# Side-chain replacements in a minibinder against a VapC family toxin

The binder covered a surface of the type II toxin-antitoxin system VapC family toxin from Verrucomicrobiota where arginine-bearing helices lie beside a loop offering a proline ring and exposed backbone groups.

Target sequence: MALPIPMNYLLDSCALLWLTDNPRRLSEPARRAVSEPAAAVHVSAVSAWELGIKVARKKLRLPRPVSEWFAEVCRRYALSELPVTGTLAAKSTELPQLHSDPFDRLLVASALEFGLTVITPDSHLSKYPNLKTLW

Starting 90-residue minibinder: EKIKKYRVELDEEEFKGLEDYLKDPSILGFPPTVRFVNYLKRNGIKFKLVKKDGKNYIEIEIPESKVKALKEFMKKKLGMDVSKLVEVKN

Co-folded model of the target and the binder:
């Protein structure tokens, strides 16, 4: 007898932005995933960091400071935040050298640690062994 | 079995997004309210969108036996205050 397995997702930074600002840019599978009643949708603290850097460098505008925006988005969209621990950060350096981007590597490490499917438009992430992606 | 009626108030963005989703599911809407409604559909719980006194609601008719499970879903999956589920008295 099989038990239901929860659908557990992790948004990358781009998917997070589009979910909140321009949802028509989400793929049909991504839209279905975040609409699933049983879904648990996560966001990493690394996305707040990545987006905050982009705001500080004037490459992104948000309607309020990134810390306030991120907290509100998590509450309003029922997103579960994943922290970045030292152990997780260290594990990210042990991944195959498929990316140089530390934000992507931290996101991948988080997904592997917690068994999450990454919702991402970046097809290159699917190259990581054992990583599930959705777009 | 006894049917209870509840309302959940929505803001303008939530209500408009849900209207759009119900007409065309390829439009995302606002995911927490869409997830709420998809739960209702899968559990055979009747609902409708209601505007009353300048406010927007989802109004539901739910068998009493399913109310506990709905509240657990709202809290556990949507992070929603179950007090938002307001009973409508006749």
């Amino acid at each position: 007898m099989a038990l239901p397995i929860p659908m557990n997702y992790l948004l990358d930074s781009c998917a997070l932005l589009w979910l909140t600002d321009n949802p028509r840019r989400l793929s049909e599978p991504a839209r279905r995933a975040v609409s699933e009643p049983a879904a648990a949708v996560h966001v990493s603290a690394v996305s707040a960091w990545e987006l905050g850097i982009k705001v500080a460098r004037k490459k992104l505008r948000l309607p309020r400071p990134v810390s306030e925006w991120f907290a509100e988005v998590c509450r309003r969209y029922a997103l579960s935040e994943l922290p970045v621990t030292g152990t997780l950060a260290a594990k990210s350096t042990e991944l195959p050298q498929l990316h140089s981007d530390p934000f992507d590597r931290l996101l991948v490490a988080s997904a592997l640690e917690f068994g999450l499917t990454v919702i991402t438009p970046d097809s290159h992430l699917s190259k990581y062994p054992n990583l599930k992606t959705l777009w | 079995e006894k049917i209870k009626k509840y309302r959940v108030e929505l803001d303008e963005e939530e209500f408009k997004g849900l209207e759009d989703y119900l007409k065309d599911p390829s439009i995302l809407g606002f995911p927490p309210t869409v997830r709420f409604v998809n739960y209702l559909k899968r559990n055979g719980i009747k609902f409708k969108l209601v505007k009353k006194d300048g406010k927007n609601y989802i109004e539901i008719e739910i068998p009493e036996s399913k109310v506990k499970a709905l509240k657990e879903f709202m809290k556990k999956k949507l992070g929603m205050d179950v007090s938002k589920l307001v009973e409508v008295k006749n």

All structures and outcomes described here were computed, and none was confirmed by experiment.

Initially, binder Asp11 and Glu13 formed salt bridges with target Arg76, while the binder's second helix and the loop before it covered target Pro23, Arg31, Val34 to Pro37, and Tyr77. Each design was made from the best one so far, termed the baseline, and compared with it.

## Design 1: P31E and R42N

With P31E and R42N, predicted affinity fell sharply. In binder helix 2, Pro31 had rested against target Tyr77, and Arg42 had paired with target Glu36. No reliable pose emerged, although a carboxylate beside the aromatic ring may have been costly to desolvate.

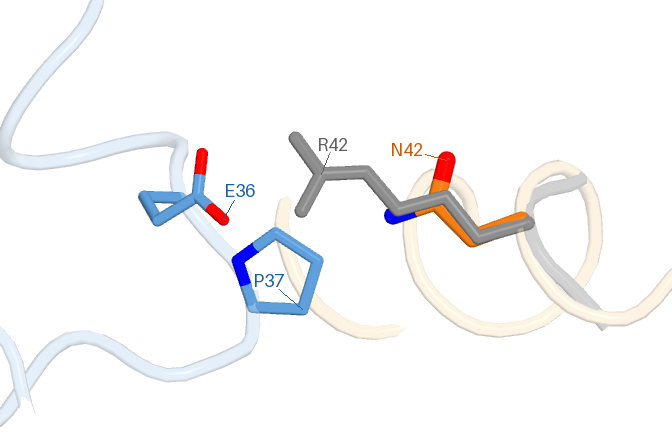
R42N is overlaid on the earlier pose near target Glu36 and Pro37, with the old side chain gray, the new one orange and target residues blue. The close-ups each come from a single predicted structure, whose polar contacts are dashed; the discussion ignores those that don't recur across predictions.

## Design 2: R42Q and K77R

Predicted affinity following R42Q and K77R increased greatly, and this design became the baseline. Binder Gln42 exchanged the salt bridge to target Glu36 for a hydrogen bond and stayed against Pro37. In helix 3, binder Lys77 had contacted target Ala38, whereas the arginine reached the target's N-terminal segment, touching Leu3 and Pro6 and hydrogen-bonding to the Pro4 backbone. Either replacement could have supplied the gain.

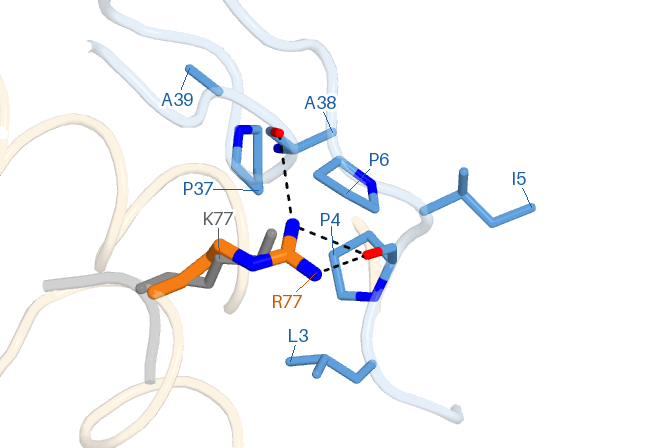
K77R is shown with target Leu3, Pro4, Pro6 and Ala38.

## Design 3: L28I and Y39E

The L28I and Y39E design was classified by prediction as strongly affinity-reducing. Binder loop residue Leu28 had lain against target Pro23, Arg31 and Val34, and binder Tyr39 against target Pro37. The complex could not be modelled confidently; altered branching or loss of the ring covering the proline may have contributed.

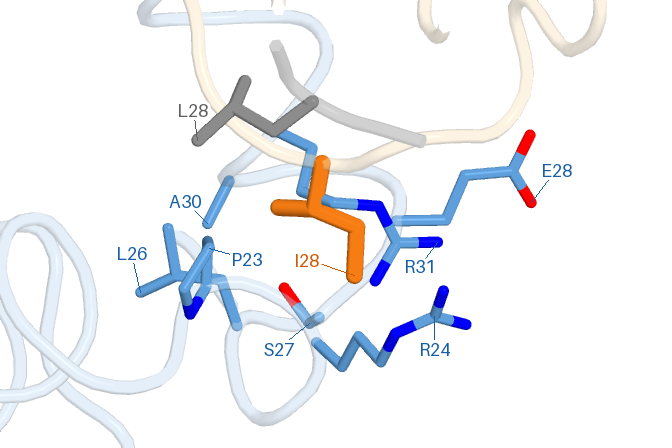
L28I is overlaid on the earlier pose near target Pro23 and Arg31.

## Design 4: E13K and R35A

E13K and R35A made the binder a much looser partner in the model. In helix 1, binder Lys13 hydrogen-bonded to target Tyr77 in place of the salt bridge to Arg76. Binder Arg35 had spanned target Val34 to Pro37 and bonded to the backbone, whereas alanine reached only Ser35. Both losses plausibly mattered.

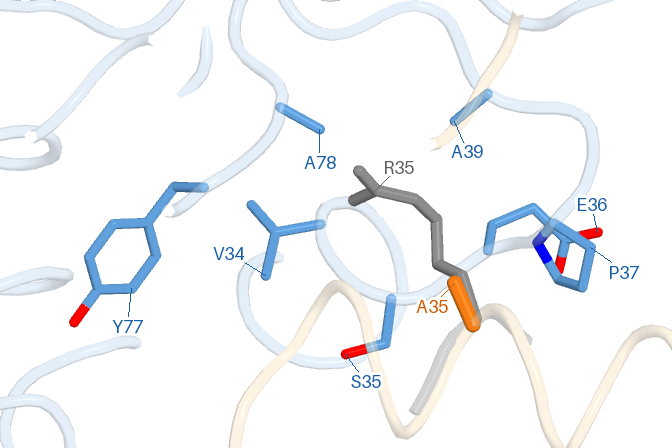
R35A is shown with target Val34 to Pro37.

## Design 5: F73I and L78Y

Compared with the baseline, the binder carrying F73I and L78Y showed a loss of predicted affinity. In helix 3, Phe73 had touched target Leu3, Pro4 and Pro37, while isoleucine met Met1 and Leu3. Binder Tyr78, replacing a scarcely engaged leucine, packed against target Pro37 and bonded to its backbone. Binder Arg35 and Gln42 lost that proline, suggesting that the new contact displaced useful ones.

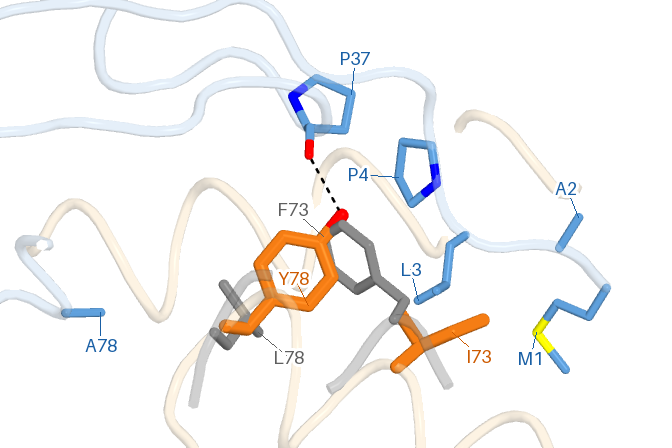
F73I and L78Y are shown with target Met1, Leu3 and Pro37.

## Design 6: E13R and L28Y

Prediction placed E13R with L28Y far below the baseline, without a dependable pose. Arginine at binder position 13 would face its former partner, target Arg76, with like charge, and tyrosine may have been too bulky beside target Pro23 and Arg31.

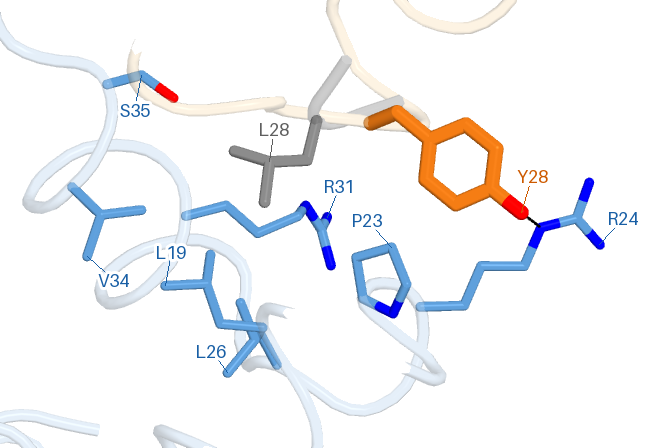
L28Y is shown with target Pro23, Arg31 and Val34.

## Design 7: P31I and K66F

When the binder carried P31I and K66F, predicted affinity rose, and both entered the baseline. Binder Ile31 kept the proline's contacts with target Val34 and Tyr77, added Ser35, and formed a main-chain hydrogen bond with Arg76. Unlike proline, isoleucine has a backbone NH to donate. Binder Phe66 met target Met1, where lysine had made no lasting contact.

Binder Glu13 and Asp24 also gained salt bridges to target Arg75 and Arg24, respectively, while binder Asp11 lost its bridge. The benefit could not be assigned to one replacement.

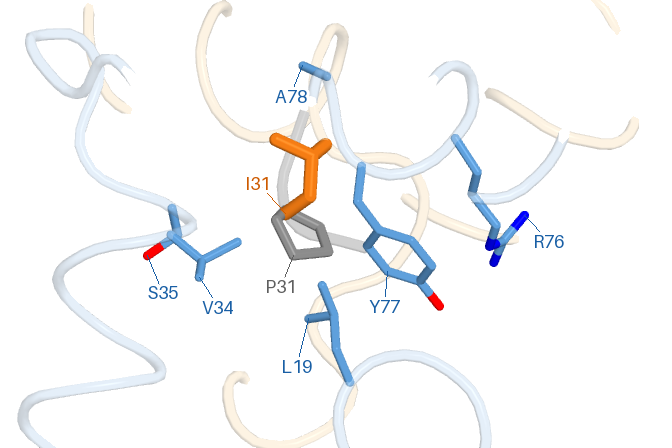
P31I is shown with target Val34, Ser35, Arg76 and Tyr77.

## Design 8: D24E and R77Q

Predicted affinity following D24E and R77Q was roughly maintained, and the baseline stood. Binder Glu24 preserved the salt bridge to target Arg24. Binder Gln77 gave up target Pro4 and Pro6, suggesting that these contacts were dispensable.

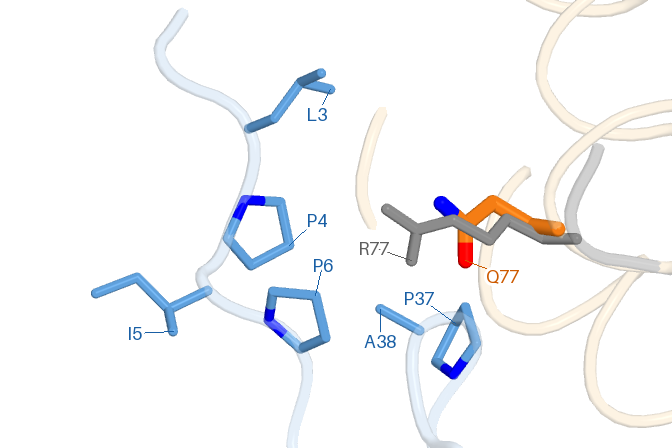
R77Q is shown with target Pro4, Pro6, Pro37 and Ala38.

## Design 9: E1G and V34I

E1G with V34I was predicted to be strongly affinity-reducing. Binder position 1 had no stable target contact in either form. In helix 2, Ile34 packed against target Ser35, which valine had only grazed. The contacts did not explain the decline.

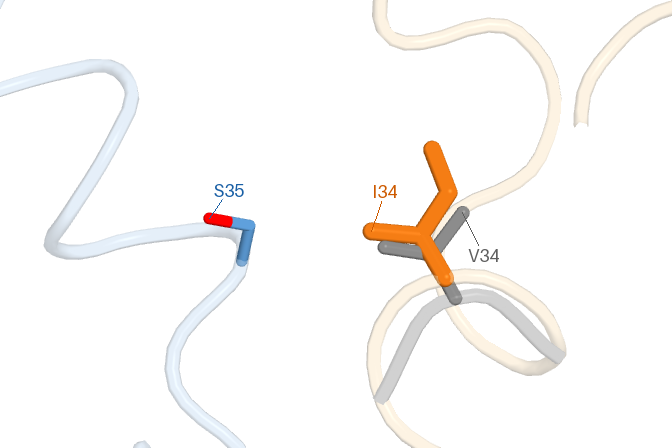
V34I is shown with target Ser35.

## Design 10: T33P and V34I

With T33P and V34I, the modelled binder was a far looser partner. Binder position 33 stayed off the interface, Ile34 again met target Ser35, and binder Glu13 lost its bridge to target Arg75. Proline may have disturbed helix 2, but the shared V34I suggested that extra bulk there was poorly tolerated.

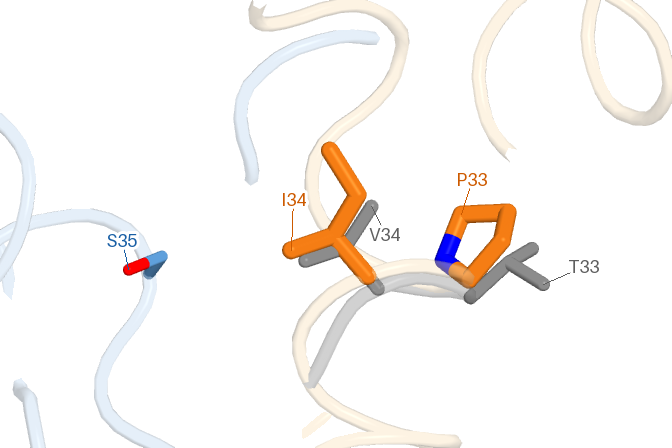
V34I and T33P are shown with target Ser35.

## Design 11: L28M and E72R

The binder carrying L28M and E72R showed essentially no change in predicted affinity, and neither was kept. Flexible Met28 retained target Pro23 and Arg31 and added Leu19 and Val34. Binder Arg72 bonded to the target Met1 backbone and lay against Leu3, which glutamate had only brushed. The additional contacts brought no evident benefit.

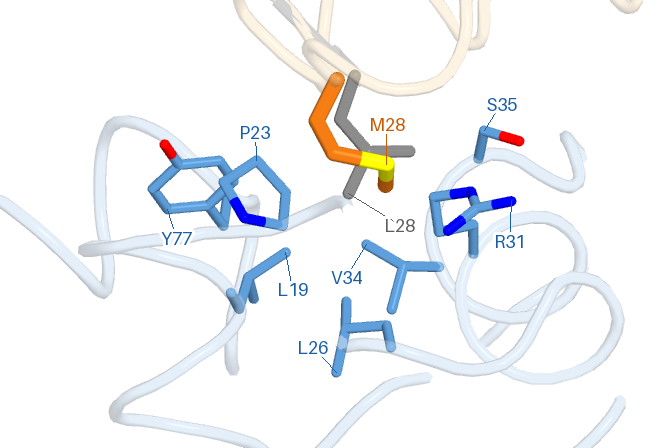
L28M is shown with target Leu19, Pro23, Arg31 and Val34.

## Design 12: D24F and E72S

The computation put D24F with E72S below the baseline. Binder Phe24 lost the salt bridge to target Arg24, and binder Ser26 lost its hydrogen bond to the same arginine. Binder position 72 remained marginal to target Leu3, so the lost polar contacts were the likelier cause.

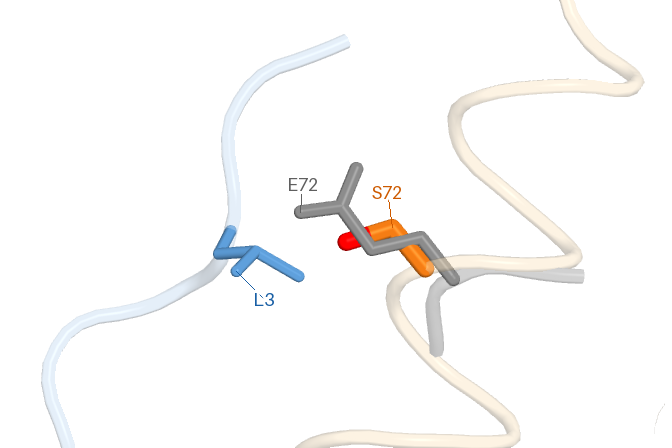
E72S is shown with target Leu3.

## Design 13: E13L and F66H

With E13L and F66H, expected affinity dropped steeply. Binder His66 still touched target Met1, but binder Leu13 lost the bridges to target Arg75 and Arg76. Their loss probably outweighed any relief of repulsion from nearby target Glu72.

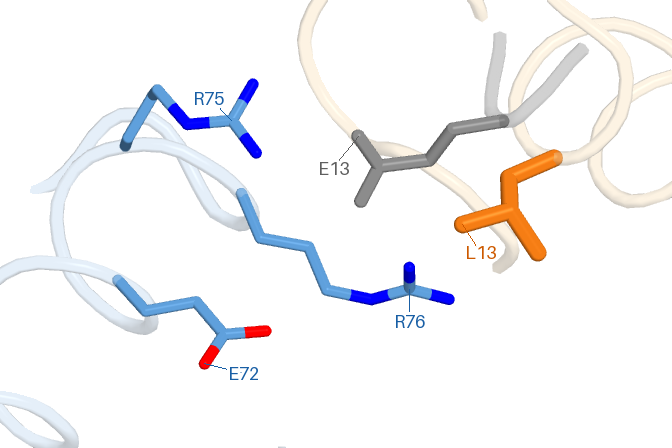
E13L is shown with target Glu72, Arg75 and Arg76.

## Design 14: K51E and R77K

Computed affinity following K51E and R77K held about steady, leaving the baseline in place. Binder position 51, in strand 2, stayed off the interface. The restored Lys77 lost target Pro4 and Pro6 and merely skimmed Leu3 and Pro37. This tolerance hinted that R42Q had mattered more in design 2, although the background now differed.

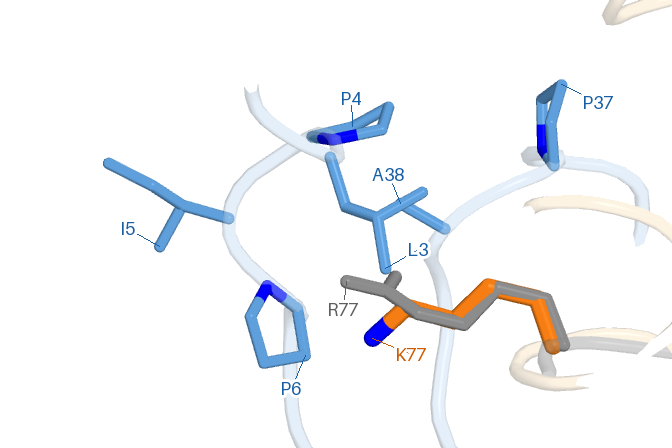
R77K is shown with target Leu3, Pro4, Pro6 and Pro37.

## Design 15: E13Q and F30K

The model classed E13Q with F30K as strongly affinity-reducing. Binder Gln13, similar to glutamate in shape but neutral, held no persistent contact. Binder Phe30 had lain against target Arg75 and Arg76, whereas lysine brought a positive charge near Arg76. Backbone hydrogen bonds from binder Gly29 and Ile31 to that arginine also disappeared.

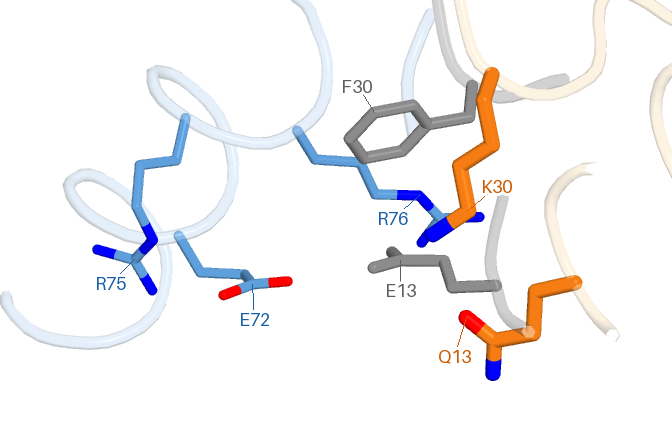
E13Q and F30K are shown with target Glu72, Arg75 and Arg76.

## Design 16: A69V and F73W

A69V and F73W left the binder a largely unchanged partner in prediction and were not carried forward. Binder Val69 lost the alanine's faint contact with target Met1. Binder Trp73 kept target Pro37 while trading Leu3 for Ala38, suggesting that either aromatic side chain could cover the proline.

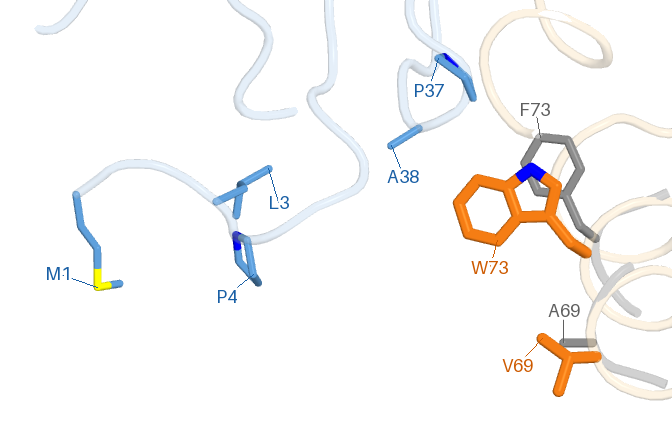
F73W and A69V are shown with target Met1, Leu3, Pro37 and Ala38.

## Design 17: E13L and R77L

Relative to the baseline, E13L with R77L showed a loss of predicted affinity. Binder Leu13 only grazed target Arg76, and binder Leu77 rested against target Pro4 and Ala38 without the former hydrogen bond. The missing salt bridges probably dominated. New packing against target Met1 may have made the loss milder than in design 13.

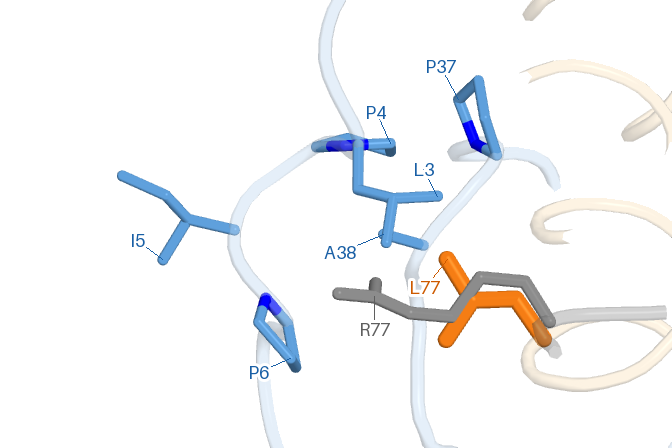
R77L is shown with target Pro4, Pro6 and Ala38.

## Design 18: E13R and N38Q

Modelling ranked E13R with N38Q far below the baseline and gave no trustworthy pose. Binder Asn38 had bonded to the target Ser35 backbone, a geometry that a longer amide might not preserve. Binder Arg13 was probably repelled by target Arg75 and Arg76.

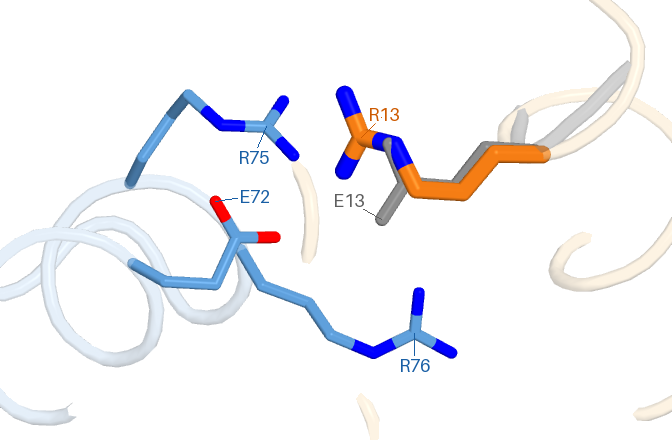
E13R is overlaid on the earlier pose near target Glu72, Arg75 and Arg76.

## Design 19: I31K and R35G

When the binder carried I31K and R35G, predicted affinity fell greatly, and its placement became uncertain. Lysine would put a charge where binder Ile31 had met target Val34 and Tyr77. Glycine removed the side chain that bonded to the backbone of target Val34, Glu36 and Ala39, and may also have destabilized helix 2.

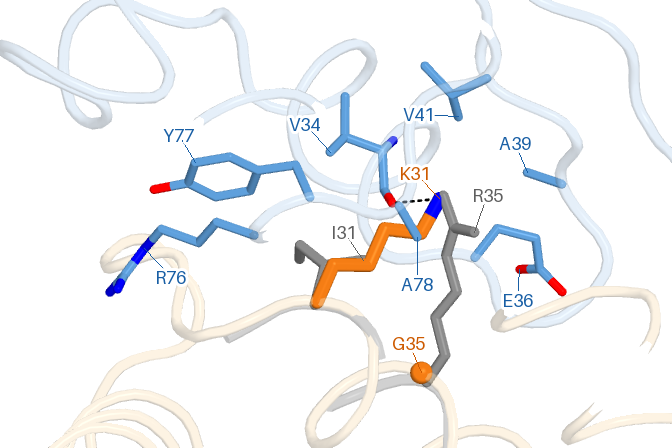
I31K and R35G are shown with target Val34, Glu36, Ala39 and Tyr77.

## The design combining P31I, R42Q, K66F and K77R

Design 7 was the best overall, predicted to be far better than the start and modelled with a confident interface.

Final sequence: EKIKKYRVELDEEEFKGLEDYLKDPSILGFIPTVRFVNYLKQNGIKFKLVKKDGKNYIEIEIPESFVKALKEFMKKRLGMDVSKLVEVKN

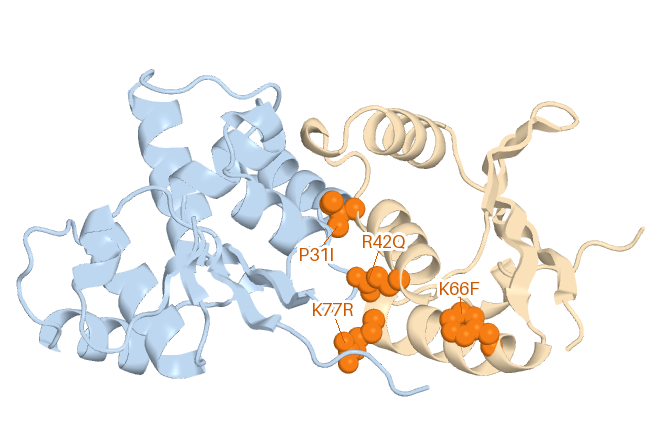
The final complex is shown with the target pale blue, the binder pale orange and the side chains differing from the start as orange spheres.

## What the predictions favored

Because replacements came in pairs, these preferences remained inferences. The predictions favored acidic binder residues opposite the target's arginines: Glu13 facing Arg75 and Arg76, and aspartate or glutamate at position 24 facing Arg24. Nonpolar packing came from leucine or methionine at binder position 28, Phe30 and Ile31.

Along the target loop around Pro37, they favored binder Arg35 and Asn38 for hydrogen bonds to the backbone, Gln42 beside target Glu36, and aromatic rings at binder positions 39 and 73 against the proline. Binder positions 69, 72 and 77, near the target's N-terminal segment, appeared more permissive.

The predictions argued against removing the binder's negative charge at position 13 or 24, introducing charge at 30, 31 or 39, truncating Arg35, or enlarging Val34 to isoleucine.